The target was an RNA polymerase sigma factor from a Myxococcales bacterium.

Target sequence: MSRGISSLATDSAPRIEERDDDRSVPDELLALLYRQVAALVGPRRELDDIVQAAAERALRSLPRFEGRSALSTWTYSIAYRAVVDHDRWFRRWRRRFVLAEDEPVPERCSSFDGEAAMMELRRARRLHQVLSELPPAKRAVVVLHDLEGMPLKDVAEVVGANERTVRSRLRDARKKLAALLAEDPLFRTEVTP

Starting minibinder: MKLSKKEKYAIMFELMELFFELLMMYNEYFDDNDDDEDIEEELEEEFPDERERMKEIWKALFA

All structures and effects on binding described here came from computational prediction, not measurement.

The first mutant, Y9N with F62Y, came out ahead in the prediction and became the incumbent. In the binder's first helix, Tyr9 had rested on the target's Phe112, whereas Asn9 only grazed the target's Leu121 and Ala124. In the third helix, Tyr62 kept phenylalanine's contacts with the target's Arg35, Ala38 and Ala39 and added a hydrogen bond to its His128. The new hydroxyl plausibly helped, though neither mutation was tested alone.

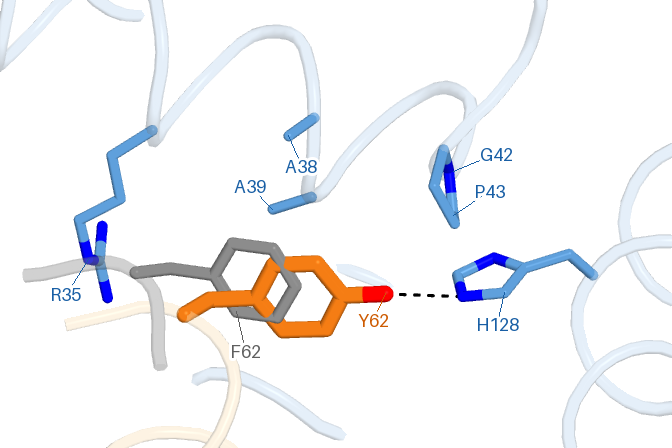
F62Y near the target's Arg35, Ala38, Ala39 and His128, with the old side chain gray, the new one orange and target residues blue. In every panel, a dashed line is a polar contact in that particular model; the text follows the consensus of the predictions, so the two can differ.

R51H with K55A underperformed badly in silico. In the binder's third helix, Arg51 had formed a salt bridge with the target's Asp146, despite lying near its like-charged Arg174, and Lys55 had lain against the target's Glu148 and Gly149. No reliable complex was predicted, perhaps because this acidic stretch favors long, positive side chains.

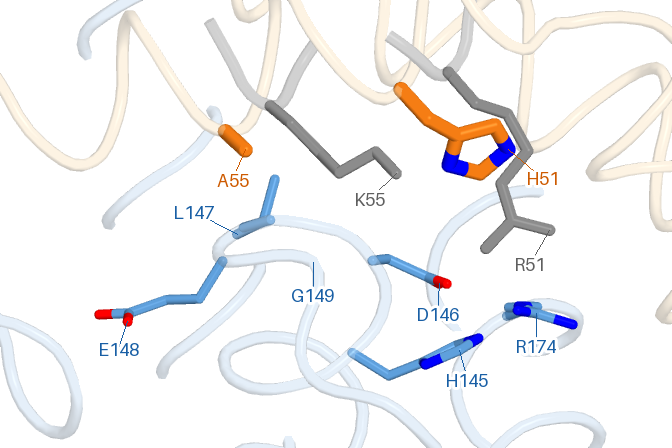
R51H and K55A beside the target's Asp146, Glu148, Gly149 and Arg174.

A mutant combining F13I, F19D, Y26F and Y62R also fell far behind in the prediction, with no dependable placement on the target. The binder's Phe19 had nestled among the target's Leu127, Val142, Leu147 and Leu177. Burying a carboxylate there would be costly, making Asp19 a likely culprit, although the other mutations could have contributed.

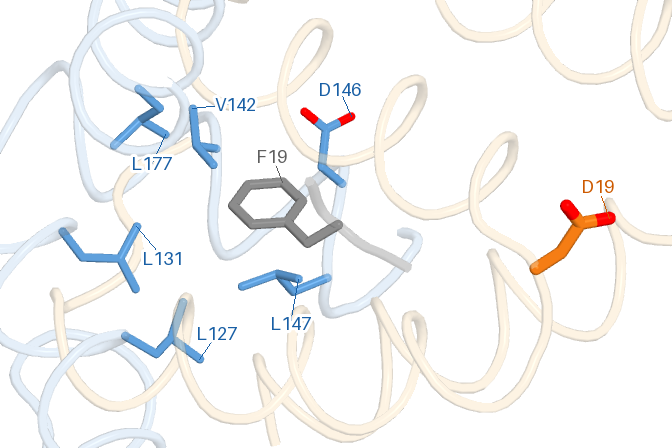
F19D overlaid on the incumbent's pose, among the target's Leu127, Val142, Leu147 and Leu177.

D31S left predicted binding essentially unchanged, and the incumbent stayed. Asp31, in a binder loop, had made a backbone hydrogen bond to the target's Arg171, while Ser31 made no lasting contact. The binder's Phe30 settled against that arginine instead, suggesting that the loop's contacts were replaceable.

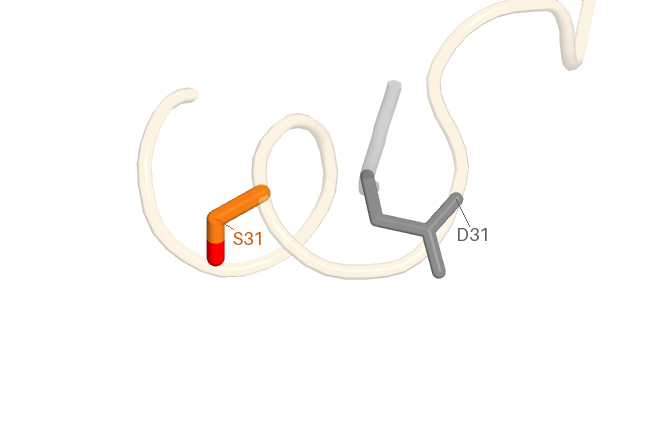
D31S, with no target residue near enough to be drawn.

L15W on its own was predicted to weaken binding sharply. Leu15, in the binder's first helix, had only brushed the target's Leu127 and Leu147, and with tryptophan no convincing complex formed. The bulky indole probably did not fit: a light contact need not mean spare room.

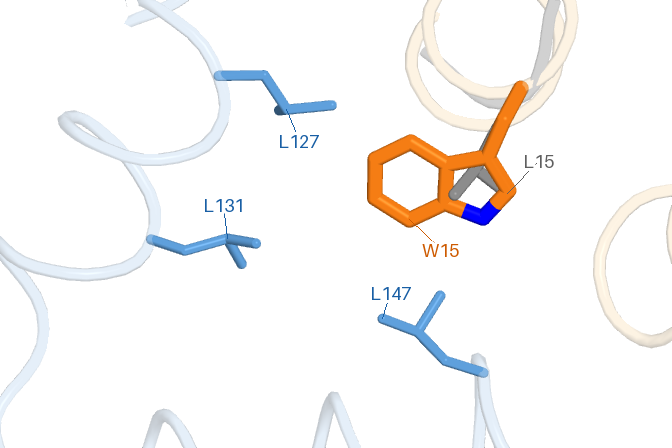
L15W facing the target's Leu127, Leu131 and Leu147.

Together, F13Y, Y26E, I39Q and E40D came out far behind in the prediction. The binder's Phe13 had leaned on the target's Arg123. Its Tyr26, Ile39 and Glu40 had gathered around the target's Arg174, with Glu40 forming a salt bridge there and a hydrogen bond to the target's His145. The mutant's placement was too uncertain to show which change mattered.

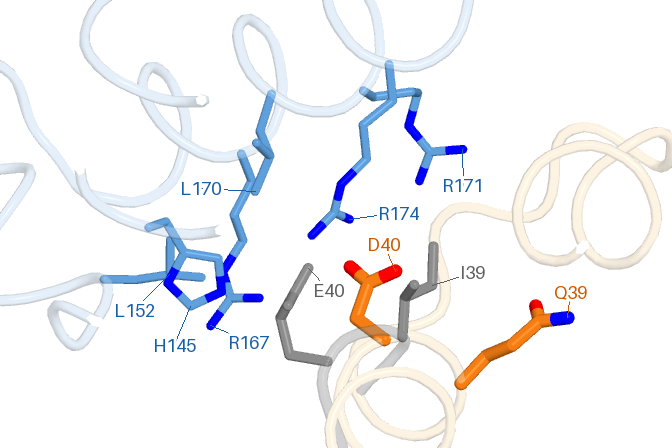
I39Q and E40D overlaid on the incumbent's pose, near the target's His145, Arg171 and Arg174.

L22N with E40D underperformed by a wide margin in silico. In the binder's second helix, Asp40 kept glutamate's bonds to the target's His145 and Arg174, and in the first, Asn22 lost only a faint contact with the target's Asp146. Elsewhere, the binder lost its Arg51 salt bridge and backbone hydrogen bonds to the target's Arg171. The local contacts explained little, but both new residues favor helices less than the old ones and may have unsettled the fold.

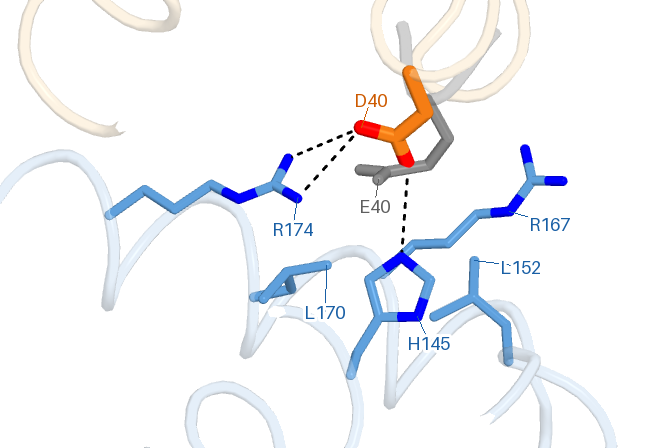
E40D beside the target's His145, Arg167 and Arg174.

The combination F13Y, M16L, F19M and Y26E was predicted to weaken binding. All lay in the binder's first helix. Tyr13 and Leu16 preserved the earlier contacts, and Glu26 gained a salt bridge with the target's Arg174. Met19, however, no longer reached the target's Val142 or Leu177, and the binder's loop lost bonds to the target's Arg171 and Lys175. The new charge pair apparently could not offset the combined losses.

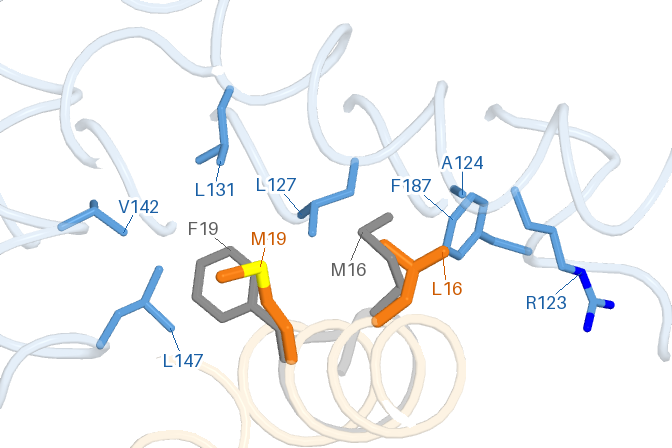
M16L and F19M among the target's Arg123, Leu127, Val142, Leu147 and Phe187.

L43F outperformed the incumbent in silico and replaced it. Leu43, in the binder's second helix, had hardly reached the target's Arg174, whereas Phe43 lay against it. An aromatic face suits arginine's flat, positive guanidinium group, which may explain the gain. Nearby, the binder's Glu40 lost its bonds to the target's His145 and Arg174, and Glu44 took over at His145.

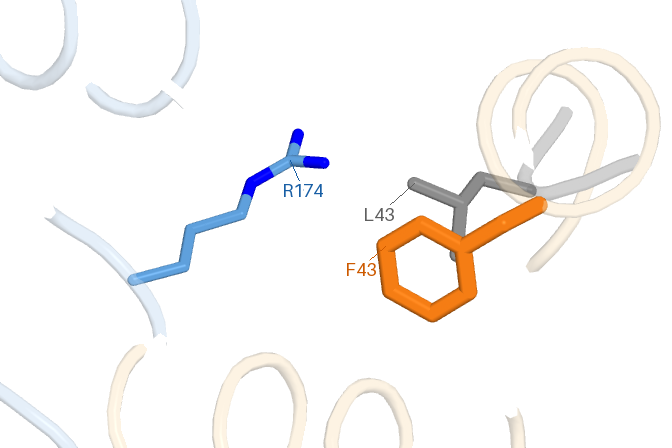
L43F next to the target's Arg174.

With F43E and Y62W, predicted binding weakened greatly, and no trustworthy complex emerged. Glu43 offered the target's Arg174 an opposite charge but removed the ring that had rested on it. Trp62 lacked the hydroxyl suited to the target's His128 and may have been too large beside its Ala38 and Ala39. Either mutation could have been responsible.

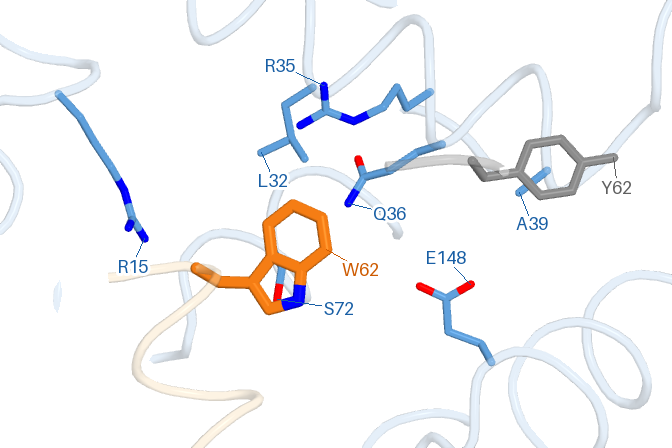
Y62W overlaid on the incumbent's pose, near the target's Arg35, Gln36 and Ala39.

E21V with E44Q finished level in the prediction and was not kept. Binder position 21 made no sustained target contact with either side chain. Gln44 lost glutamate's salt bridge with the target's Arg174 but retained the hydrogen bond to its His145, so this charge seemed dispensable.

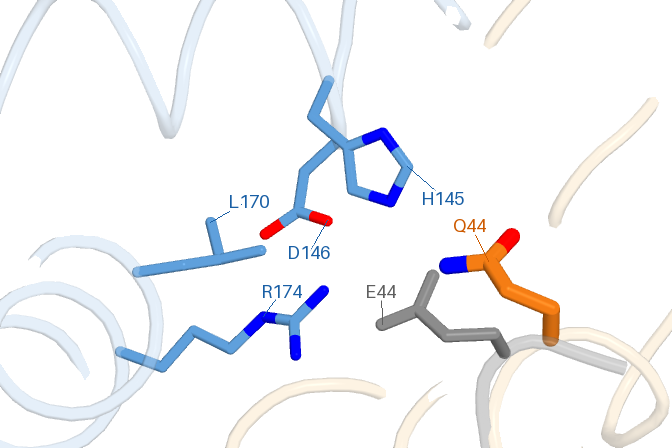
E44Q near the target's His145, Asp146 and Arg174.

F19L, F30M, D35S and A63M together made no clear difference in silico, leaving the incumbent in place. The binder's Leu19 touched the target's Leu177 and Leu181, giving up much of phenylalanine's reach while remaining hydrophobic. Ser35 lost a loop salt bridge with the target's Arg171, and Met30 and Met63 stayed peripheral. An aromatic ring at position 19 was thus not essential, at least in this combination.

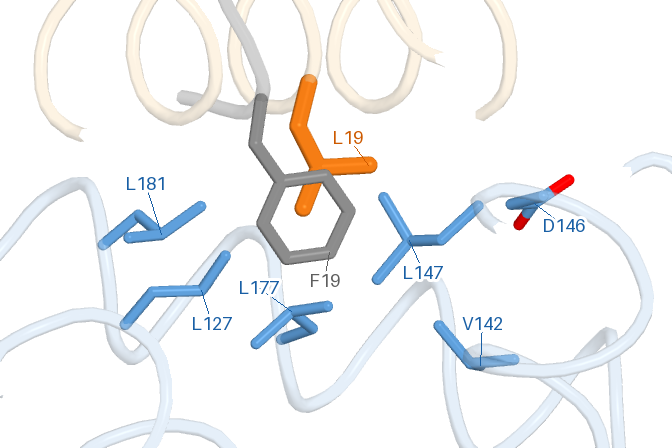
F19L among the target's Leu127, Val142, Leu147, Leu177 and Leu181.

E17F neither outperformed nor underperformed the incumbent in silico, and was set aside. Glu17, in the binder's first helix, had formed a salt bridge with the target's Arg123, while Phe17 found no stable partner. The binder's Met16 gained contact with that arginine, possibly compensating.

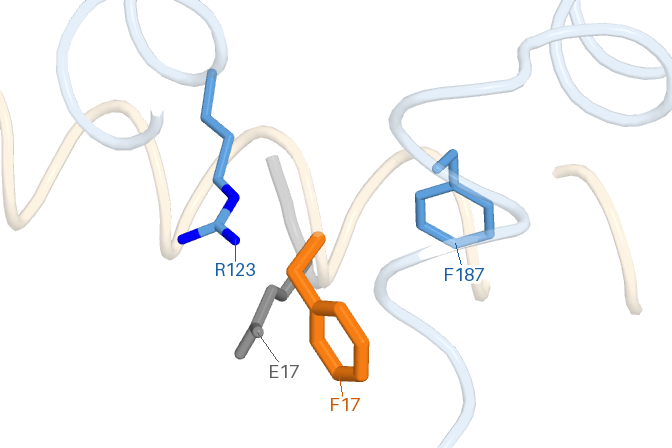
E17F near the target's Arg123 and Phe187.

For M16A, predicted binding was again about the same, and the incumbent remained. The binder's Met16 had lain against the target's Leu127 and Phe187, but alanine only skimmed its Arg123 and Leu127. Along the same helix, Phe20, Leu23 and Asn27 gained contacts with the target's Leu127, Leu181 and Ala178, respectively, which may have made up the loss.

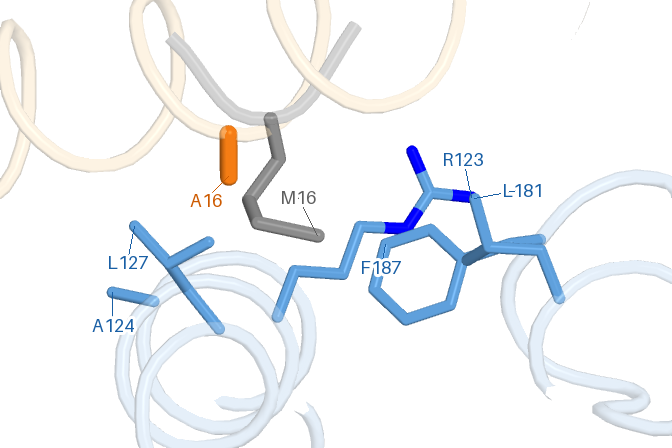
M16A facing the target's Arg123, Leu127 and Phe187.

The mutant carrying K5Q, F13S, I57L and W58F came out ahead in the prediction and became the incumbent. Binder positions 5 and 57 had no persistent target contact before or after. Ser13 stayed against the target's Glu120 but left its Arg123, against which the binder's Glu17 now rested. Phe58 kept tryptophan's contacts with the target's Ala39, Val143, Leu147 and Glu148, losing the hydrogen bond to Glu148. Smaller side chains may have seated the helices better, but no mutation could be credited individually.

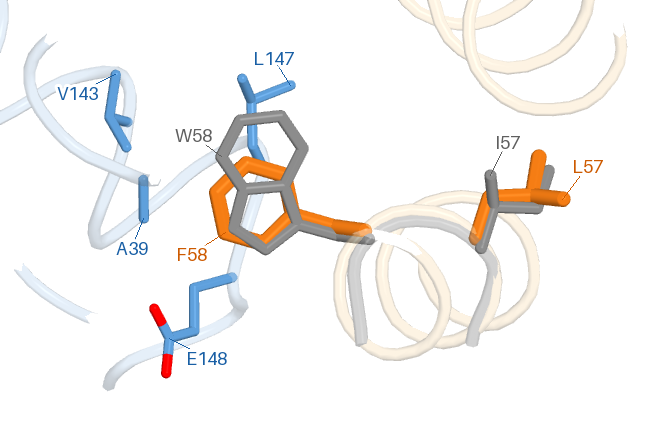
W58F and I57L near the target's Ala39, Val143, Leu147 and Glu148.

That mutant was the overall best, far ahead of the starting design in the prediction and with a confidently modelled interface. It carried K5Q, Y9N, F13S, L43F, I57L, W58F and F62Y.

Final minibinder: MKLSQKEKNAIMSELMELFFELLMMYNEYFDDNDDDEDIEEEFEEEFPDERERMKELFKALYA

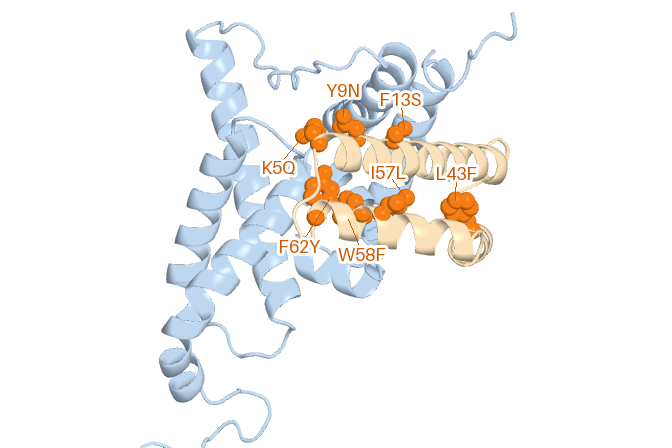
The whole final complex, with the target pale blue, the binder pale orange and side chains that differ from the start as orange spheres.

For this target, the predictions favored a hydrophobic first helix, with binder positions 12, 15, 16, 19, 20 and 23 covering the surface around the target's Leu127, Leu147, Leu177, Leu181 and Phe187. Binder position 19 tolerated phenylalanine or leucine, and position 16 could shrink to alanine. The target's Arg174 was best served by the binder's aromatic Tyr26 and Phe43, with glutamates nearby. In the binder's third helix, the favored arrangement placed Arg51 at the target's Asp146, Phe58 against its Val143 and Leu147, and Tyr62 at its His128.

The clearest thing to avoid was tryptophan at binder position 15. On less certain evidence from combined mutations, the predictions also disfavored a charge at 19 or 43, aspartate at 40, glutamate at 26, arginine or tryptophan at 62, and removing Arg51 and Lys55 together. Several salt bridges, by contrast, could be given up at little predicted cost.